# Reshaping a nanobody against a Gottesmanbacteria nuclease domain

The surface this nanobody covers is built mostly from strands, with a few loop residues alongside. It mixes aromatic and aliphatic side chains with many lysines and arginines. It belongs to a Phage-Barnase-EndoU-ColicinE5/D-RelE like nuclease 3 domain-containing protein from Candidatus Gottesmanbacteria.

Target sequence: MILKVDDYQKIPVILSKNTWYKKLLDPIFGHPEVKPFLPEIKETIINPQYIFRSIRDPRSKLFITVIKTEKFASYFLVVVIKYVKDDDSTTGYISTVMINRKLPKYSTKLWERKILT

Starting nanobody: QVQLQESGGGLVQAGGSLRLSCAASGSISDRDWLTWYRQAPGKQREWVATMVSLNRKSYASSVEGRFTLSRDNAKNTVYLQMNSLKPEDTAVYYCNLLKVVDDYWGQGTQVTVSS

The two are predicted to dock like this:
């Protein structure tokens, strides 16, 4: 287990070793650029700036925060969480993580946290 | 199984006010998300506002300062107070209740703002 943390609704969210090493950090088919951002992945689950519904899977949500890279660009760290309900319990599983330049165009927003200066 | 019923839509002149209601057939908990969306003809559904954990609210920039969310826990009802209405607010307004993974939608209420 790489990560287990409660989300903003106190639902436990898990990142497995298999997802991290075999899927996300795969150098050809994964998202190895997310490797240095494990702390930001955790913070995004706890206190997201945006939450969107996944267009691909109705049980998944996109948790998003702004991250800064180098001196010129802000990017979006996107944590995709699939929720599974079993009897009276619910658990979230991180299915993928990616870094995008833009917010999702076609997904439905659920939340936006106002950033004060 | 929860059912949602929107009400309070109608025709109003620009600058006017309306209050939308969303009544739930069951209790609303502090883990529930209550969201208003709207959809104008020929356009994609637009997020309007969300209430989370009873007292936390978020608004789209296009409505912030004009629209206010509130709730009445005794009646399991959420309200959207819409002030300073503009013709571009014309849409069918939908209430959504998200109980973790379970998703409930109302049938919608028409709001028409004439210039």
């Amino acid at each position: 287990m790489i990560l287990k943390v409660d989300d903003y609704q106190k639902i436990p969210v898990i990142l497995s070793k298999n997802t991290w090493y075999k899927k996300l950090l795969d150098p050809i088919f994964g998202h190895p650029e997310v490797k240095p951002f494990l702390p930001e992945i955790k913070e995004t689950i706890i206190n997201p700036q945006y939450i969107f519904r996944s267009i691909r899977d109705p049980r998944s949500k996109l948790f998003i925060t702004v991250i800064k890279t180098e001196k010129f660009a802000s990017y979006f760290l996107v944590v995709v969480i699939k929720y599974v309900k079993d009897d009276d319990s619910t658990t979230g599983y991180i299915s993928t993580v990616m870094i995008n330049r833009k917010l999702p165009k076609y997904s439905t927003k659920l939340w936006e946290r106002k950033i004060l200066t | 199984q929860v059912q949602l019923q929107e009400s309070g839509g109608g025709l109003v002149q620009a600058g006017g006010s309306l209050r939308l209601s969303c009544a739930a057939s069951g209790s609303i908990s502090d883990r529930d998300w209550l969201t208003w969306y709207r959809q104008a003809p020929g356009k994609q559904r637009e997020w309007v506002a969300t209430m989370v954990s009873l007292n936390r609210k978020s608004y789209a920039s296009s409505v912030e300062g004009r629209f206010t969310l509130s709730r009445d826990n005794a009646k399991n009802t959420v309200y959207l107070q819409m002030n300073s209405l503009k013709p571009e607010d014309t849409a069918v307004y939908y209430c959504n209740l998200l109980k973790v993974v379970d998703d409930y939608w109302g049938q919608g209420t028409q709001v028409t703002v004439s210039s």

Numbering runs sequentially along each chain, without an antibody scheme. At the start, the binder's first loop, CDR1, lies against target Tyr8 and Gln9. Its CDR2 and framework follow the target strand from Thr108 to Glu112, while CDR3 reaches target Arg53, Lys61, Tyr83 and Lys85.

All structures and binding effects here are computed and would need confirming by experiment. Each variant is made from the best design so far and compared with it.

## D103Q

The D103Q variant's predicted engagement with the target fades. Binder Asp103, in CDR3, forms a salt bridge with target Arg53, which neutral glutamine cannot do. The starting interface may depend on that charge pair, but the variant cannot be placed reliably, so its contacts are unknown. Aspartate stays.

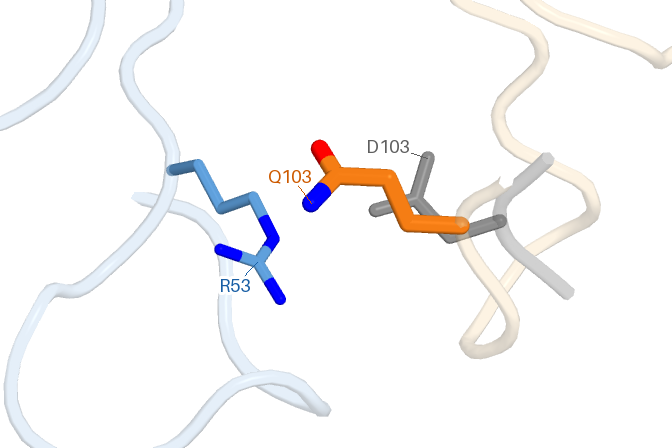
D103Q beside target Arg53, with the old side chain in gray, the new one in orange and the target in blue. Each close-up shows one of several predicted models, with close polar atoms joined by dashes; the discussion ignores those that don't recur across predictions.

## S58D and V101T

In the model, S58D with V101T appears to compromise binding severely. Binder Ser58, in CDR2, rests against target Trp111 and hydrogen-bonds to the Glu112 backbone, while binder Val101, in CDR3, meets target Tyr83 and Lys85. No dependable arrangement emerges for the variant. Added charge or polarity may be costly at these packed sites, though the two effects cannot be separated. Neither substitution is kept.

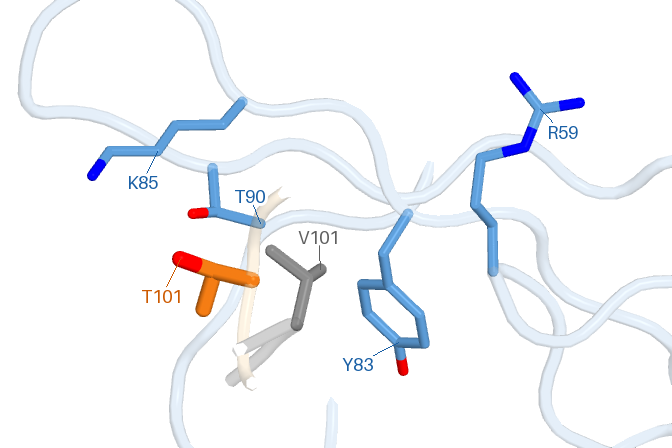
V101T among target Arg59, Tyr83, Lys85 and Thr90.

## K57I

The modelled interaction of the K57I variant roughly keeps the strength of the best design so far. Lysine and isoleucine alike only graze target Trp111 from this CDR2 position, so the added hydrophobicity probably has little to act on. The binder retains Lys57.

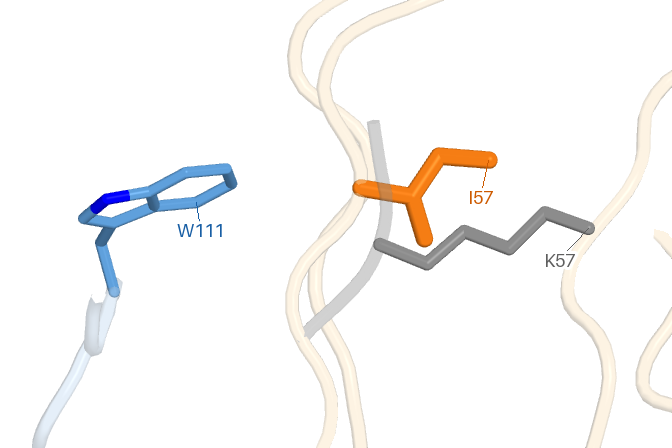
K57I near target Trp111.

## V52G

Swap in V52G and the nanobody is predicted to bind more strongly. Binder Val52, in CDR2, leans on target Trp111, which glycine hardly reaches. However, binder Arg56 now settles against that ring, and binder Leu98 meets target Arg53. Removing a side chain may give its neighbours room to fit better. V52G is carried forward.

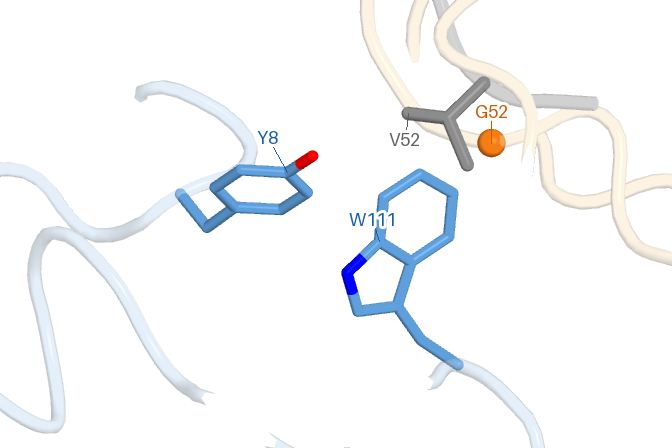
V52G with target Tyr8 and Trp111.

## G52W

When G52W is applied, binding is expected to weaken. The new tryptophan lies against target Tyr8 and Gln9, and binder Arg31, Val100 and Val101 gain contacts. Yet binder Arg56 leaves target Tyr8, and binder Leu98 leaves target Arg53. The bulky ring may displace interactions worth more than those it adds. Glycine stays.

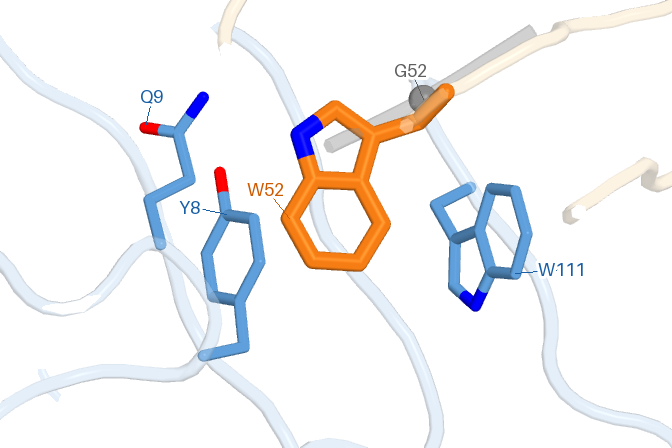
G52W with target Tyr8, Gln9 and Trp111.

## S53H

The S53H variant's computed engagement with the target intensifies. Binder Ser53, in CDR2, only brushes target Tyr8 and Gln9. Histidine fits against target Gln9 and Lys10, and its backbone hydrogen-bonds to Gln9. The backbone of binder Arg31 also bonds to that glutamine, while binder Val100 and Val101 pick up target Ile11 and Tyr83, respectively. The larger side chain plausibly helps seat the loops, and S53H is kept.

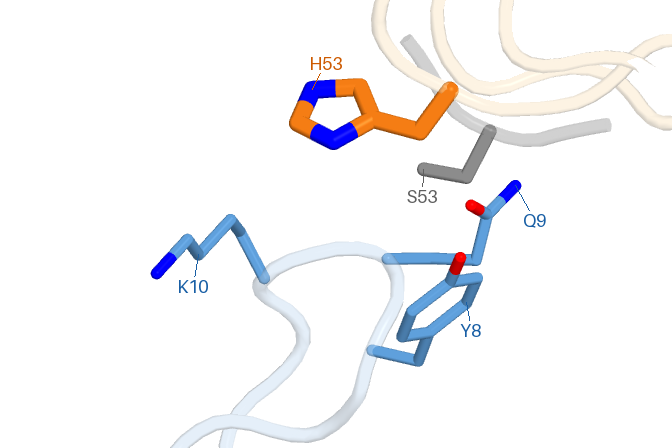
S53H beside target Tyr8, Gln9 and Lys10.

## W33M, S58M and V100Q

By the prediction, W33M, S58M and V100Q together appear to impair binding greatly. Beforehand, binder Trp33 in CDR1 spans target Tyr8, Gln9, Ile51, Leu110 and Trp111. Binder Ser58 bonds to the target backbone, and binder Val100 in CDR3 sits against target Ile11 and Tyr83. The variant has no trustworthy placement. Losing the broad ring, the small hydroxyl or the nonpolar valine could each contribute, and all three substitutions are dropped.

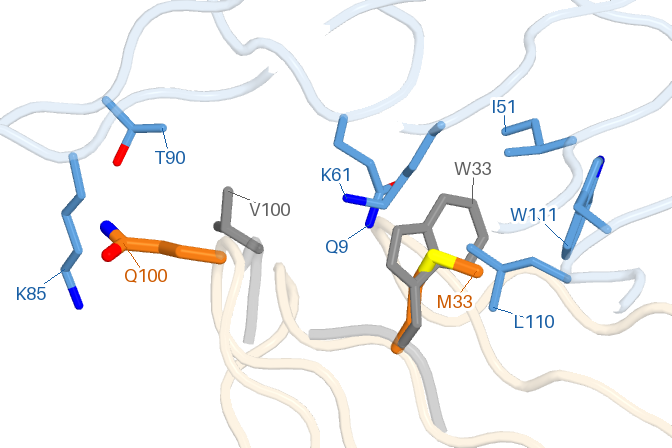
W33M and V100Q laid onto the earlier design's pose, with target residues including Gln9, Ile51, Lys61 and Trp111.

## T35S, S58L and V100I

With T35S, S58L and V100I, the modelled interaction loses much of its strength, and none is kept. Binder Thr35, in CDR1, scarcely reaches target Leu110, and V100I enlarges a side chain already against target Ile11 and Tyr83. The new contacts are uncertain. Each variant replacing binder Ser58 has fared badly, which suggests a need for serine beside target Trp111, but other substitutions always accompany that one.

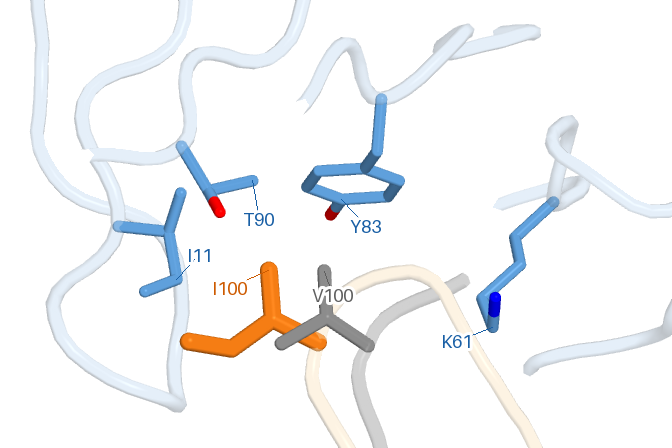
V100I among target Ile11, Lys61, Tyr83 and Thr90.

## V101I

Swap in V101I and predicted binding ends up much like that of the best design so far. The binder's valine touches target Arg59 and Tyr83, whereas isoleucine touches Arg59 and Lys85. This looks like an even trade, and valine remains.

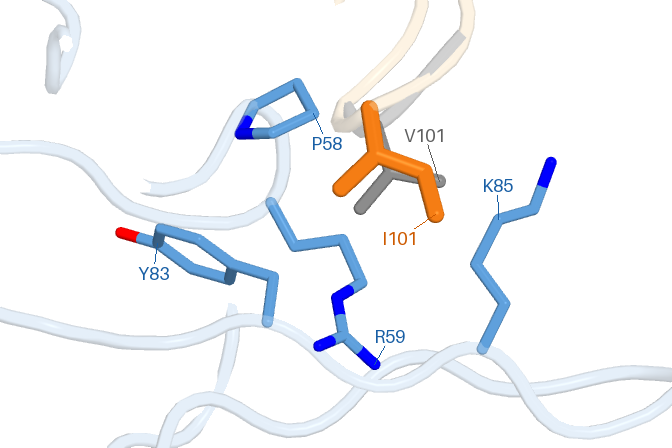
V101I with target Pro58, Arg59, Tyr83 and Lys85.

## R56E and D103Q

When R56E and D103Q are applied, binding is expected to weaken sharply. In CDR2, binder Glu56 preserves arginine's hydrogen bond to target Tyr8 and its contact with Trp111, but no longer lies against the tyrosine. Binder Gln103 still touches target Arg53, with a hydrogen bond replacing the salt bridge. Binder Arg31 and Asn96 also lose hydrogen bonds. The cost may be spread over these sites, and both substitutions are discarded.

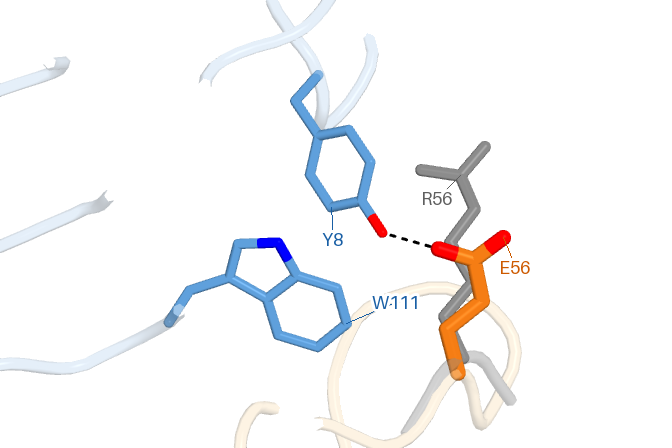
R56E beside target Tyr8 and Trp111.

## W33L, H53S and L98D

With W33L, H53S and L98D, predicted engagement with the target grows. In CDR3, binder Leu98 lies against target Lys61 and Leu110. Aspartate instead forms salt bridges with target Arg53 and Lys61 and a hydrogen bond with Gln9, a natural chemical match for this basic patch.

Binder Leu33 keeps only target Tyr8 and Gln9 from tryptophan's wider footprint, and the restored Ser53 bonds to the target's Tyr8 backbone. Binder Val100 gains contact with target Gln9 but loses its backbone bond to Lys61. The new charge pairs are a plausible source of the gain, although no variant isolates them. All three substitutions go forward.

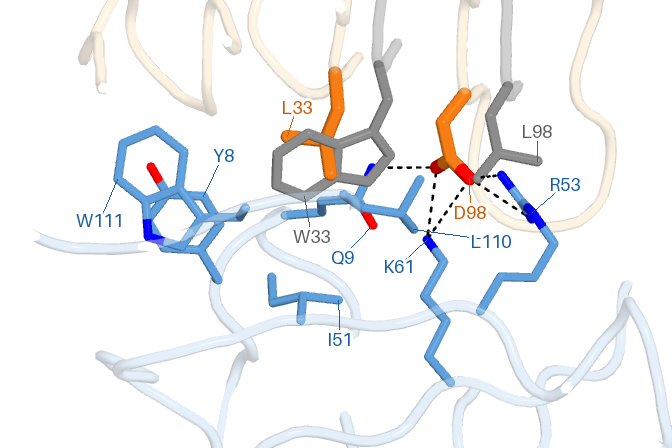
W33L and L98D with target residues including Tyr8, Gln9, Arg53 and Lys61.

## R56L

In the model, R56L appears to undermine binding badly. Binder Arg56 rests on target Tyr8, whereas leucine sits against Trp111. Binder Leu33 also loses target Tyr8, and binder Asp98 and Val100 lose contacts with target Gln9. Gains elsewhere do not compensate. Arginine may help hold the binder against this target loop, consistent with the R56E variant, and it stays.

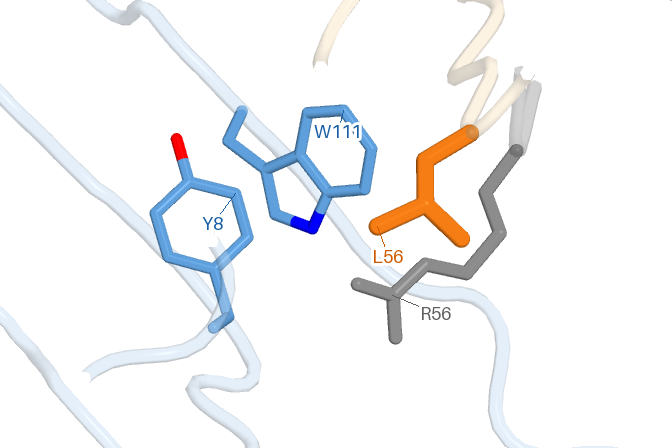
R56L beside target Tyr8 and Trp111.

## D103Q with Asp98 present

The D103Q variant's computed interaction holds about the strength of the best design so far. Binder Gln103 remains against target Arg53 but gives up the salt bridge. The same substitution hurts the starting design, so context matters: binder Asp98 now pairs with that arginine too, perhaps making another acid dispensable. The binder keeps Asp103.

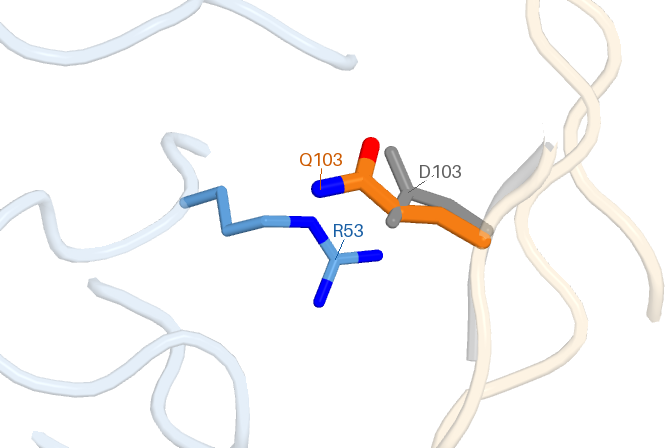
D103Q next to target Arg53.

## L33I and V101I

Swap in L33I and V101I and the result is a stronger predicted binder. Binder Ile33 touches target Tyr8 and Gln9, as leucine does. Binder Ile101 retains valine's contacts with target Tyr83 and Lys85 and extends to Val84 and Thr90. Hydrogen bonds also form from binder Arg56 to the target's Tyr8 backbone and from binder Asn96 to target Arg53.

V101I alone makes little difference in an earlier design, so the gain could reflect L33I, the changed surroundings or the pairing. Both substitutions are kept.

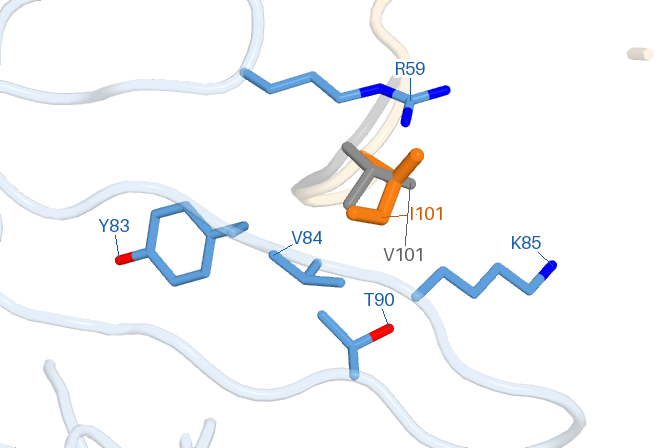
V101I among target Arg59, Tyr83, Val84, Lys85 and Thr90.

## D32L

When D32L is applied, the hold on the target is expected to weaken greatly. This CDR1 position only skims target Gln9 with either side chain, so its own contacts do not explain the result. Elsewhere, binder Arg31 loses packing against target Gln9, and binder Thr35 and Arg45 lose hydrogen bonds to target Leu110 and Thr108, although binder Glu64 gains a salt bridge to target Lys114. Aspartate may support the loop's shape, and it is retained.

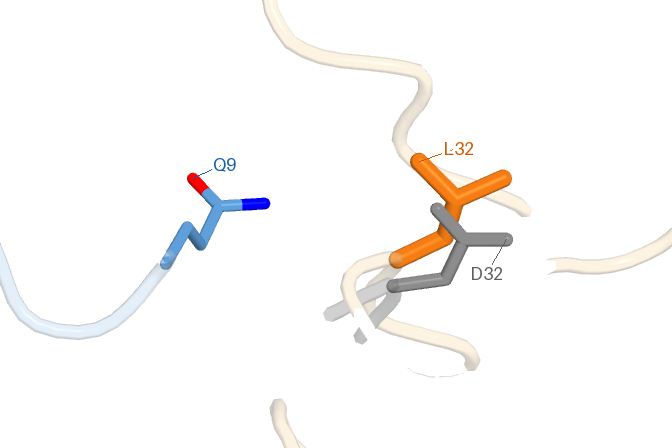
D32L near target Gln9.

## I33L and T50K

By the prediction, I33L with T50K appears to compromise binding heavily. I33L restores leucine beside target Tyr8 and Gln9. Binder Thr50, in CDR2, bonds to the target's Leu110 backbone and nestles against Leu110 and Trp111. The variant cannot be positioned with confidence. Since earlier designs accommodate Leu33, a long, charged lysine in this snug site is the likelier cause, though it is not tested alone. Neither is kept.

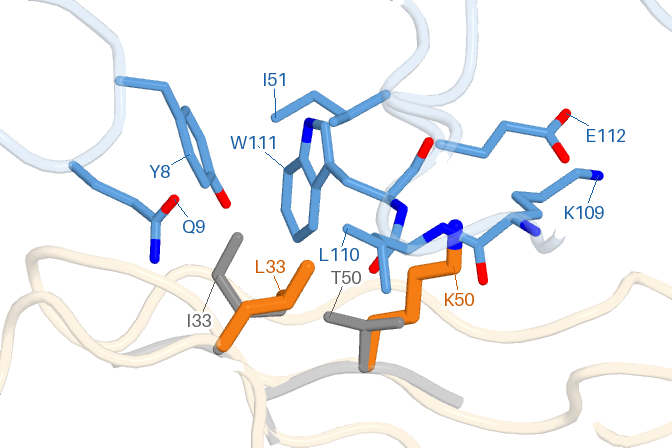
T50K and I33L laid onto the earlier design's pose, with target residues including Tyr8, Gln9, Leu110 and Trp111.

## R56A, N96K and I101V

With R56A, N96K and I101V, the modelled interaction falls far below the best design so far. Alanine removes the binder arginine that lies against target Tyr8 and Trp111. In CDR3, lysine brings positive charge where binder Asn96 bonds to target Arg53, and valine shortens the side chain reaching target Val84 and Thr90. Lost packing and charge repulsion are both plausible, but there is no reliable structure to check them against. All three are dropped.

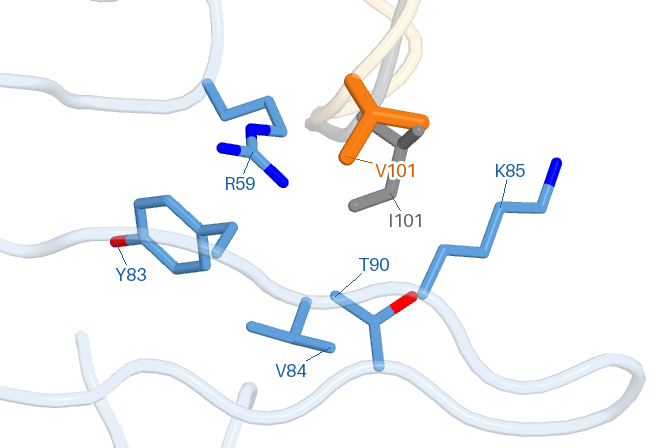
I101V among target Arg59, Tyr83, Val84, Lys85 and Thr90.

## The resulting design

The best design overall comes from the L33I and V101I variant. It differs from the start by W33I, V52G, L98D and V101I, and is predicted to bind far better, with a confidently modelled interface.

Final sequence: QVQLQESGGGLVQAGGSLRLSCAASGSISDRDILTWYRQAPGKQREWVATMGSLNRKSYASSVEGRFTLSRDNAKNTVYLQMNSLKPEDTAVYYCNLDKVIDDYWGQGTQVTVSS

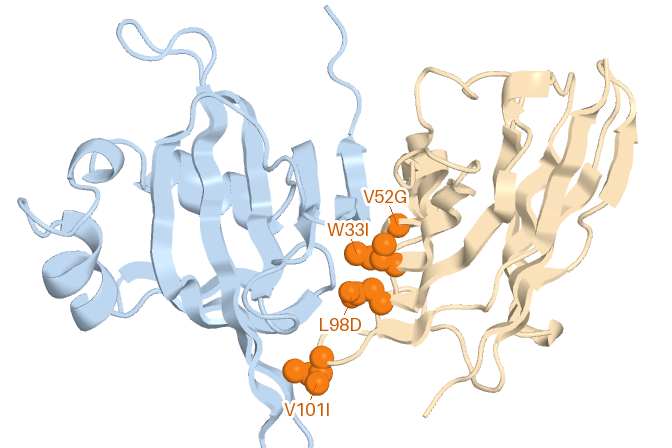
The whole final complex, with the target in pale blue, the binder in pale orange and side chains that differ from the start as orange spheres.

## What this target wants from a binder

At target Arg53 and Lys61, the predictions favor acidic and polar partners: binder Asp98, supported by Asn96 and Asp103. The charge at 103 seems less important once Asp98 is present. Nearby, they favor branched nonpolar side chains, with binder Val100 against target Ile11 and Tyr83, and binder Ile101 along target Tyr83 to Lys85.

Around target Tyr8, Gln9 and Trp111, the favored binder combination is Ile33, Arg56 and a space-saving Gly52. Both serine and histidine appear at binder position 53 in improved designs. Along the target strand from Lys109 to Glu112, binder Thr35, Tyr37, Thr50 and Ser58 offer hydroxyls to the backbone, while binder Trp47 adds packing.

The predictions argue against bulk at binder position 52 and against leucine at 32 or 56. More tentatively, because the evidence comes from combined substitutions, they disfavor replacing binder Ser58 or Val100, or placing lysine at 50 or 96.